Side-chain requirements of a minibinder against a Chloroflexota response regulator

The binder covers a surface formed by one helix of the target, the start of another, and the loops beside them. Hydrophobic side chains occupy the middle of this patch, with acidic residues and lysines around its edge. The target is a response regulator transcription factor from Chloroflexota, and the binder is a helical protein of 83 residues. All structures and effects on binding described here are computed, not measured, and may be mistaken.

Target sequence: MAEKILVIDDDMDLTNLVGQVLRKEGFEAIGAASASQGLRAAFEHHPSLILLDVVMPDMDGWETCRRLRELSDIPIIFMSAHGAVEDVVKGLSLGGDDFLVKPTPFVELVARVRACLRRSPERNHTAEITFGQIDFKMNFSKREVLLRGHRIDLSSREFDLLAALVRNTDRVISREELVSEAWGPEGEAAVDRLKLYILNLRRKLERNPRRPEMILTVRGIGYRFNPN

Starting binder sequence: MSRIYTVEELRKARKRAYRELAELVREMTLSDLYFSRALNLYFVLYYLLRNPKNFSLEAVNKVYREFYEALKKARREARRRRR

Predicted complex (target, then binder):
């Protein structure tokens, strides 16, 4: 079943065009021309991700996000004409998952949608994954990790890296793919530092970081998370 | 184009361009260079015209001309594929 994307923007030609492009890229797409229509569509259709314009005539995107967060943890990507730091901080503090500065190439828009969906492996509205064999629980909305009954303190980059590993437990993920999935296209400059982040995760998660059992290196290929 | 269009004329031109882009989406994808460029420039034009006080009319017209050229090339490419 294709992932369902809700696009909330007051211009119907734009929402239709974005929707058509998303459908060509393998998604289902729903357009909403107002905040109230968007809130209703989110409730009725349970989209996997929401693209939300910050500027709308009747209710701004910030208020719309606040209301969505009262009811769900569906990933939200804000779209704004300005990339000022305070706007980015505001969007993320309201529970947004990413922030796009307009104008953004459609290729980048699609890439960010895919990256955001990968950071939310539960598609049934729970933002949590559990591996009972190792007593591991990860809540993506609250950005919390519990391991063997203890809360594990992770930096933002460490959390995102672990999330990418946890979403791909059934395969080895290459260094480049892991960085892209965890930190997006803009994270590619950090590939050389990936070993340090992996080391830090092991120190915090493994019983013996020098003999890892959860975060495994596959020499010459990449990394894999072992949920057992 | 030597002519400078008003904001209102450009808004009307953008709305007409939607129909052409919507038709091209049926035949083309983001991997198609001129189609992708036309989509991106349409998005740029949309936001410039939403905030016209922040930009010179000359700059907005330049984006429109670049958009139109990309659109024309995308349409030519789409016609070639039908044959």
């Amino acid at each position: 079943m294709a992932e369902k994307i809700l696009v909330i923007d007051d211009d119907m030609d734009l929402t239709n065009l974005v929707g058509q492009v998303l459908r060509k890229e393998g998604f289902e797409a729903i357009g909403a021309a107002s905040a109230s229509q968007g809130l209703r569509a989110a409730f009725e259709h349970h989209p996997s991700l929401i693209l939300l314009d910050v500027v709308m005539p009747d209710m701004d995107g910030w208020e719309t996000c606040r209301r969505l967060r009262e009811l769900s943890d569906i990933p939200i990507i804000f779209m704004s004409a300005h990339g000022a730091v305070e706007d980015v901080v505001k969007g993320l503090s309201l529970g947004g998952d990413d922030f796009l500065v307009k104008p953004t190439p459609f290729v980048e828009l699609v890439a960010r949608v895919r990256a955001c969906l990968r950071r939310s492996p539960e598609r049934n509205h729970t933002a949590e994954i559990t591996f009972g064999q190792i007593d591991f629980k990860m809540n993506f909305s609250k950005r919390e990790v519990l391991l063997r009954g203890h809360r594990i303190d992770l930096s933002s980059r460490e959390f995102d890296l672990l999330a990418a590993l946890v979403r791909n437990t059934d395969r080895v993920i290459s260094r480049e793919e892991l960085v892209s999935e965890a930190w997006g296209p803009e994270g590619e400059a950090a590939v050389d530092r990936l070993k340090l982040y992996i080391l830090n995760l092991r120190r915090k998660l493994e019983r013996n970081p020098r003999r890892p059992e959860m975060i495994l290196t596959v020499r010459g290929i990449g990394y894999r998370f072992n949920p057992n | 184009m030597s002519r400078i269009y008003t904001v209102e004329e450009l808004r009307k031109a953008r709305k007409r361009a939607y129909r052409e882009l919507a038709e091209l989406v049926r035949e083309m994808t983001l991997s198609d260079l001129y189609f992708s460029r036309a989509l991106n420039l349409y998005f740029v034009l949309y936001y410039l015209l939403r905030n016209p006080k922040n930009f010179s009319l000359e700059a907005v017209n330049k984006v429109y001309r670049e958009f139109y050229e990309a659109l024309k090339k995308a349409r030519r490419e789409a016609r070639r594929r039908r044959r």

Mutations always refer to the binder. Each variant is built on, and compared with, the current lead, which is initially the starting design.

The first variant combines A22P and E27D in the binder's first helix, where A22 grazes target L17 and Q20, and E27 grazes target K24. Predicted affinity falls. The complex cannot be modelled with confidence, but proline, which lacks a backbone amide hydrogen, plausibly disrupts the helix.

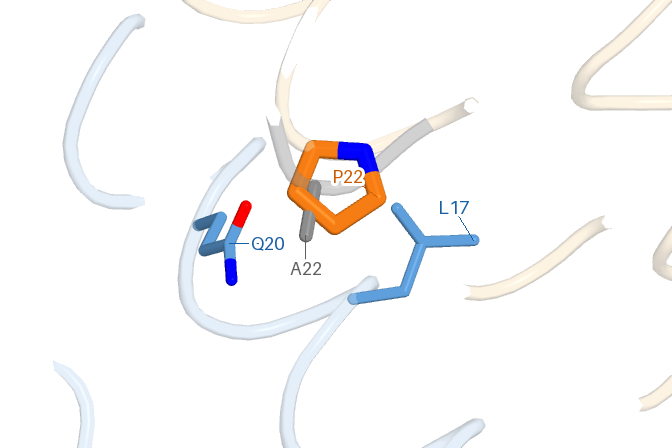
A22P near target L17 and Q20, with the old side chain gray, the new one orange and target residues blue. Each close-up shows one of several predicted models, with close polar atoms joined by dashes; only those that persist from model to model count as bonds in the text.

A22V is next paired with V25G. Beside the lightly engaged A22, binder V25 rests on target Q20 and K24 and makes a backbone hydrogen bond to K24. Computed binding goes down, and no reliable pose emerges. Glycine may both remove packing and loosen the helix.

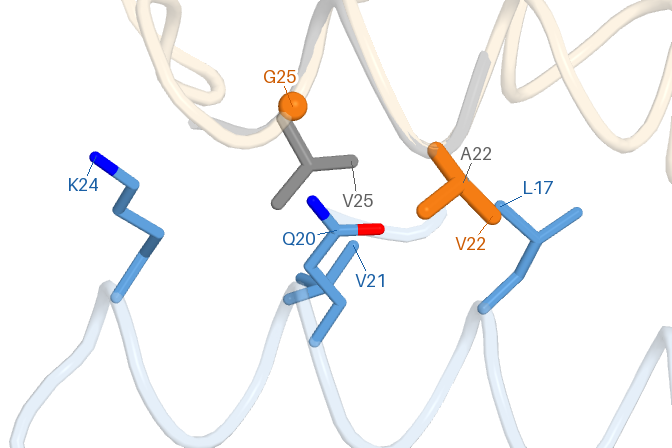
V25G and A22V with target L17, Q20, V21 and K24.

Y42F and R50K alter the second helix. Y42 lies against target L17, while R50 forms salt bridges with target D9, D10 and D53 and a hydrogen bond to the V55 backbone. The pair is predicted to be deleterious. Both mutations are conservative, and with the binding mode uncertain, no contact explains the loss.

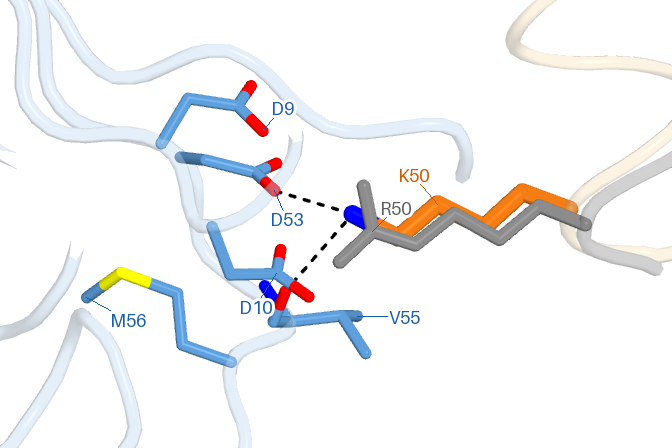
R50K with target D9, D10, D53 and V55.

Another variant carries A22V, L39A and Y47E. Binder L39 packs against target L17, V21 and F106, whereas A22 is marginal and Y47 only brushes target D53 and K102. The combination is computed to be unfavorable. Its placement is unresolved, though alanine could leave a hydrophobic gap and glutamate could be repelled by the target's aspartates.

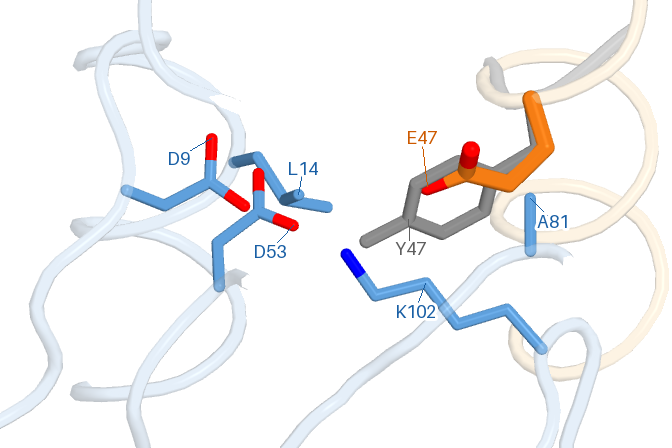
Y47E near target D9, D53 and K102, with the variant superimposed on the lead's pose.

V25G, L39I, F43R and V44I come together. Besides the contacts of V25 and L39, this involves F43, which covers target L14, P103 and F106, and V44, which meets P103. Predicted affinity drops, with no dependable model of the complex. Placing charged arginine on a hydrophobic patch is one likely cost.

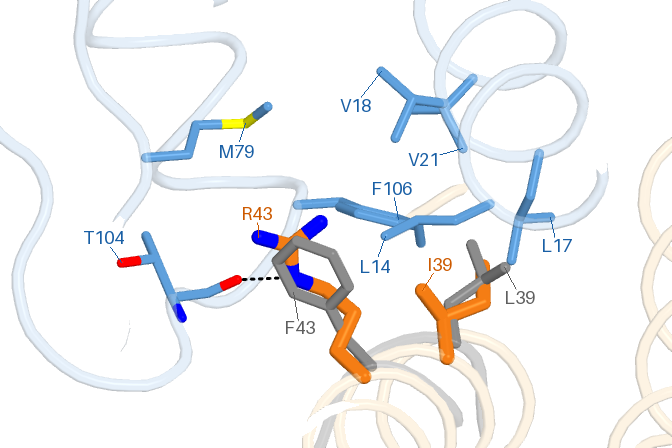
F43R and L39I with target L14, L17, V21 and F106.

Y18M, A22L, V25I and L39I change residues along the target helix running from D13 to K24, where binder Y18 lies on D13, N16 and L17 and the other three meet L17, Q20, V21 or K24. Computed binding declines. No pose is trustworthy, so these hydrophobic exchanges cannot be judged separately.

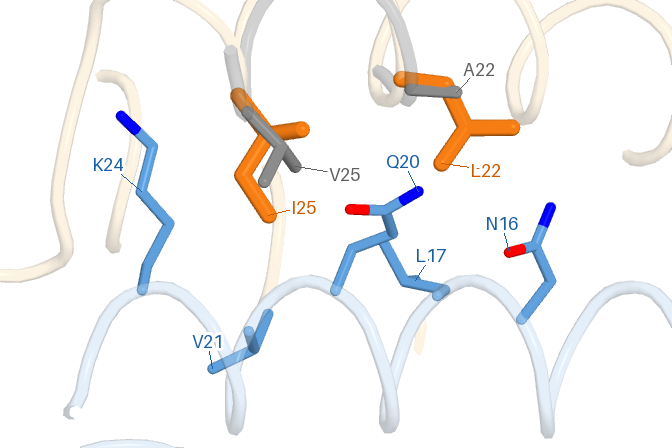
V25I and A22L with target L17, Q20, V21 and K24.

Y18F and Y46V replace two tyrosines. Y18 has the contacts just described, and Y46 hydrogen-bonds to target D9 while touching D11 and L14. This is predicted to be deleterious. The docking is again uncertain, leaving the cause open, and the starting design remains the current lead.

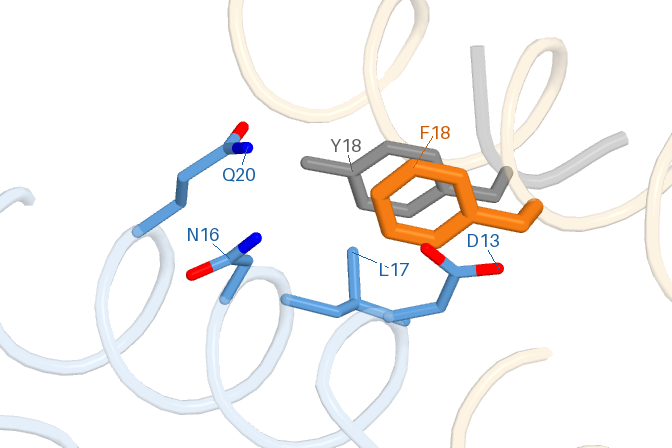
Y18F with target D13, N16, L17 and Q20.

Y47V is then combined with R50K. Y47 makes only glancing contact with target D53 and K102, and R50 engages the aspartate cluster. Predicted affinity rises, and the variant becomes the current lead. V47 packs against target K102 and P103, and binder Y46 gains a hydrogen bond to K102. K50 keeps the salt bridges to D10 and D53 but loses D9 and approaches the like-charged K102. Since R50K also appeared in a poorer variant, the snug fit of valine is the likelier source of the gain, although it is not isolated.

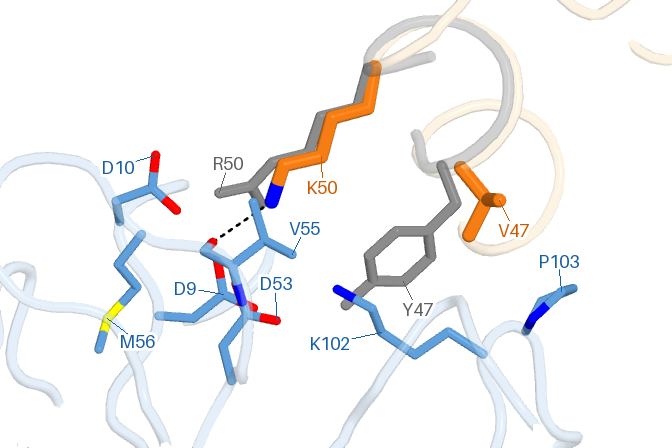
R50K and Y47V with target D10, D53, K102 and P103.

A22I, K53E and R65N follow. A22 still skims target L17 and Q20, and neither binder K53 nor R65 has a persistent target contact. Computed binding goes up, and all three mutations are retained. I22 now packs against L17 and Q20, while K50 loses its bond to the V55 backbone and its proximity to K102. Isoleucine may fill space that alanine left, but valine and leucine here belonged to poorer variants, and the two distant mutations could also contribute.

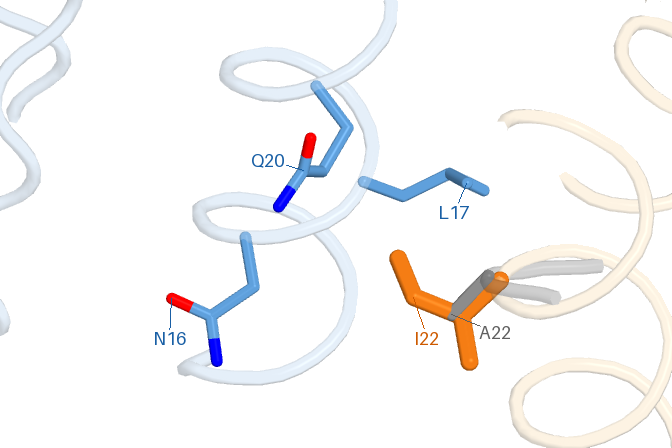
A22I with target N16, L17 and Q20.

E27D returns alongside N40D. E27 is at the fringe of target K24, and N40 sits on target P105 and hydrogen-bonds to the F106 backbone. The pair is predicted to be beneficial and joins the current lead. Both residues keep their contacts, so these do not explain the gain. One possibility is that D40 suits the start of the target helix at F106, where exposed backbone amides favor a negative charge.

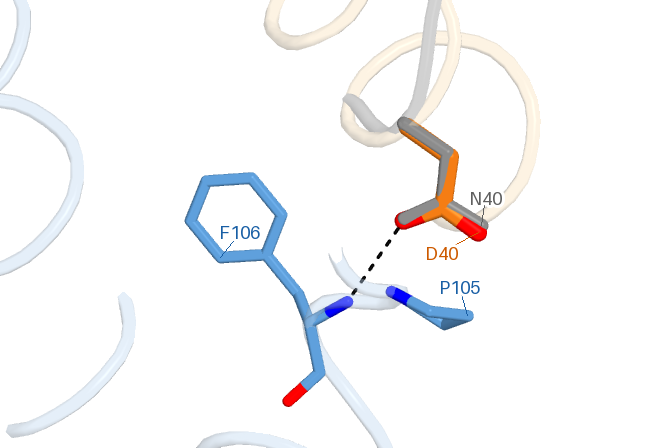
N40D with target P105 and F106.

The next variant contains L39V, F43Y and L57P. L39 touches target L17, V21 and F106, F43 spans target L14, K102 to T104 and F106, and L57, in the third helix, has no stable contact. Predicted affinity falls sharply. V39 reaches only F106, while Y43 keeps its predecessor's partners. Lost packing, a hydroxyl in a largely nonpolar site and a proline within a helix could each be responsible.

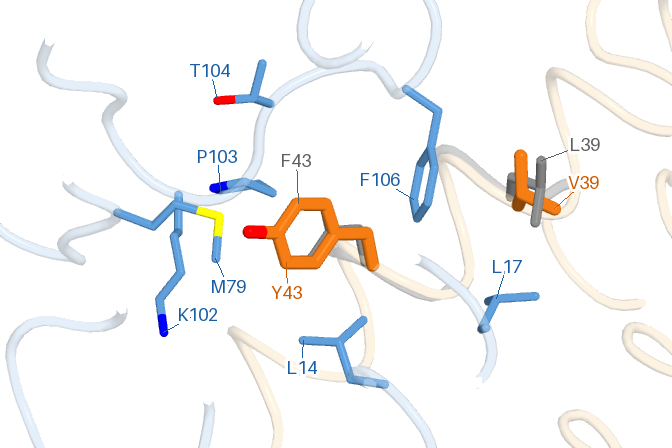
F43Y and L39V with target L14, L17, P103 and F106.

V25I, M28L, V44A and Y46I are introduced together. On the target, V25 now meets Q20 and V21, M28 grazes K24, V44 meets P103, and Y46 contacts D11, L14 and K102, hydrogen-bonding to the last. The set is computed to be favorable and is carried forward. I25 packs on Q20 and K24, with a backbone hydrogen bond to K24, while L28 and A44 keep the old contacts. I46 settles against D13 and L14, and binder R14 switches its salt bridge from target D11 to D13. The tyrosine's hydrogen bond thus seems dispensable when the neighboring packing adjusts.

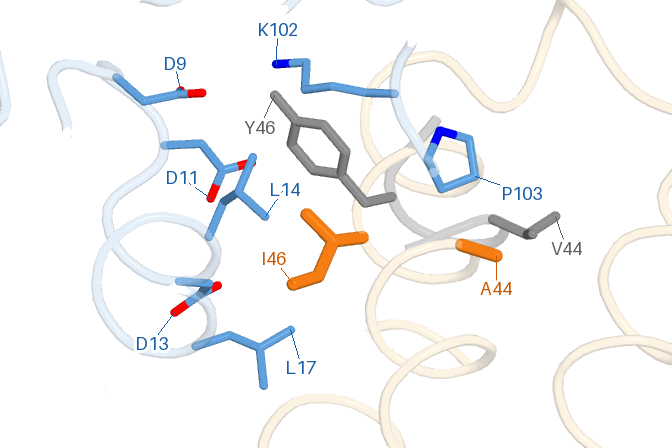
Y46I and V44A with target D11, D13, L14, K102 and P103.

R14K, Y18L and Y42M come next. R14 pairs with target D13, and both tyrosines lean on target L17. Computed binding increases, giving a new current lead. K14 preserves the salt bridge, L18 touches D13 as well as L17, and M42 stays on L17. Binder I25 also gains contact with V21, and R26 a backbone hydrogen bond to K24. Slimmer aliphatic side chains may fit around L17 better than two rings do.

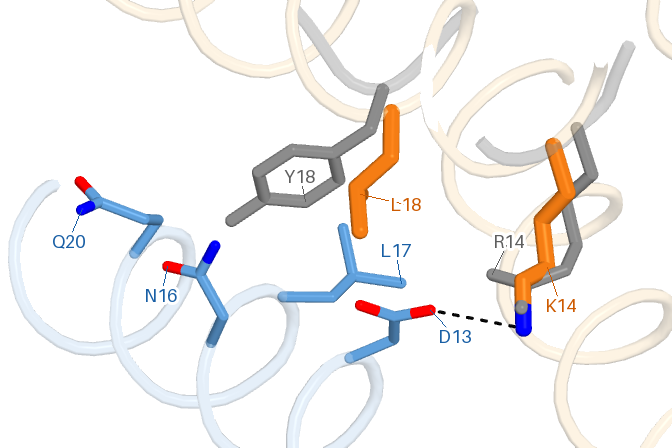
Y18L and R14K with target D13, N16 and L17.

A13L and A59E replace binder alanines that have no lasting contact with the target. The pair is predicted to be neutral and is not kept. The new side chains also stay clear of the interface, which probably accounts for the result.

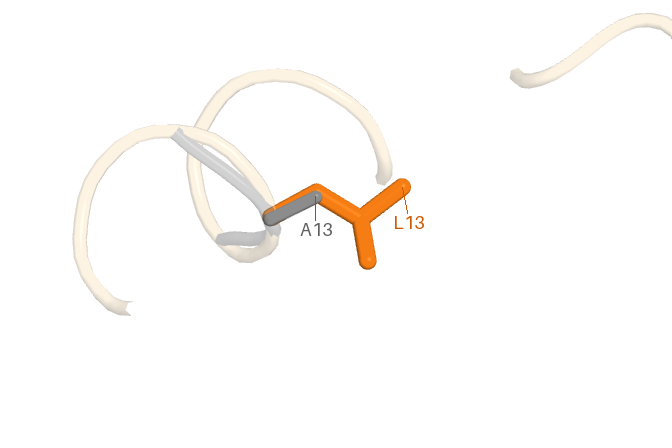
A13L, with no target residue close enough to be drawn.

K14Y, L30P and A44E affect separate parts of the interface. K14 pairs with target D13, the loop residue L30 nestles among target V21, E25, F106 and V107, and A44 touches target P103. Computed binding goes down steeply, and the binder has no well-defined placement. The variant presumably sacrifices a salt bridge and a hydrophobic anchor while crowding P103 with a charge.

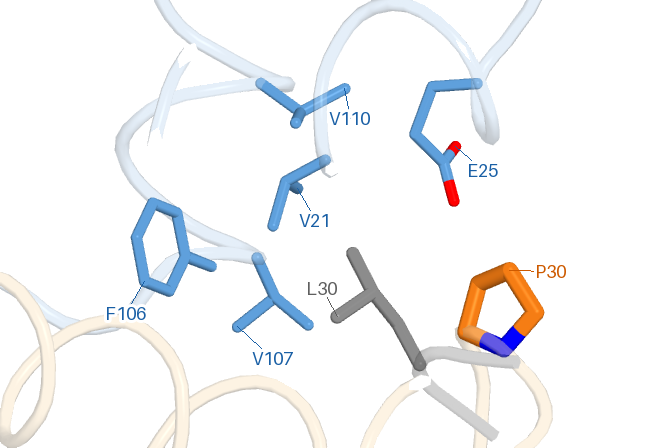
L30P near target V21, E25, F106 and V107, with the variant superimposed on the lead's pose.

D40L is combined with I46R. D40 rests on target P105 and bonds to the F106 backbone, and I46 now covers target D13, L14 and L17. The change is predicted to be strongly deleterious. No credible pose is available, but leucine's side chain cannot accept a hydrogen bond, and arginine may suit the target's leucines poorly despite the aspartates nearby.

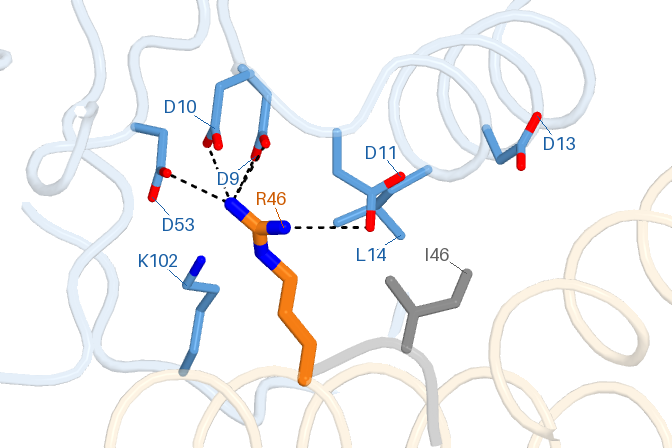
I46R with target D11, D13, L14 and K102.

L18Y, L30P, S36D and F43Y form a further variant. L18 lies on target D13 and L17, L30 and F43 occupy their hydrophobic sites on either side of target F106, and S36 has no regular partner. Predicted affinity falls substantially. Y18 adds hydrogen bonds to target D13, N16 and L17, D36 forms a salt bridge with K24, and Y43 keeps the same neighbors. However, P30 loses its hold on the target, and binder I25 and R26 lose their backbone bonds to K24. New polar contacts apparently cannot replace the loop's packing, though F43Y may share the blame.

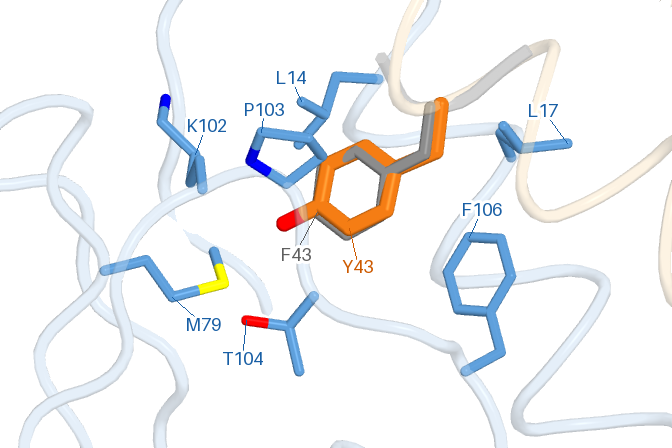
F43Y with target L14, L17, P103 and F106.

The best design overall is the lead obtained with R14K, Y18L and Y42M. Its predicted binding is far better than that of the starting design, and its interface is modelled with confidence.

Final binder sequence: MSRIYTVEELRKAKKRALRELIELIRDLTLSDLYFSRALDLMFALIVLLKNPENFSLEAVNKVYNEFYEALKKARREARRRRR

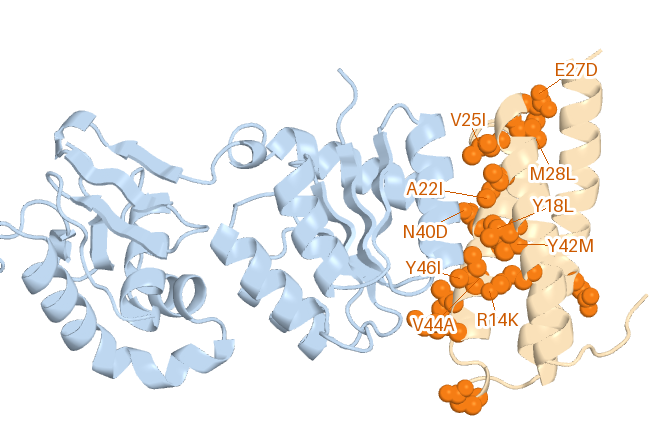
The final complex, with the target pale blue, the binder pale orange and side chains that differ from the start as orange spheres.

The predictions favor a hydrophobic center with a few polar contacts at its rim, although no mutation was examined alone. Binder L30 and L39 cover target V21 and F106, and F43 lies between target L14, P103 and F106. Medium-sized nonpolar side chains at binder positions 18, 22, 25, 42 and 46 suit the target helix bearing L14, L17, Q20 and V21, while small ones at 44 and 47 suit P103. At the rim, the models favor lysines at binder positions 14 and 50, facing target D13 and D10, and a hydrogen-bond acceptor at 40, preferably aspartate, for the F106 backbone. They argue against proline in the helices or at position 30, glycine at 25, smaller side chains at 39, tyrosine at 43, and charged residues at 43, 44, 46 or 47.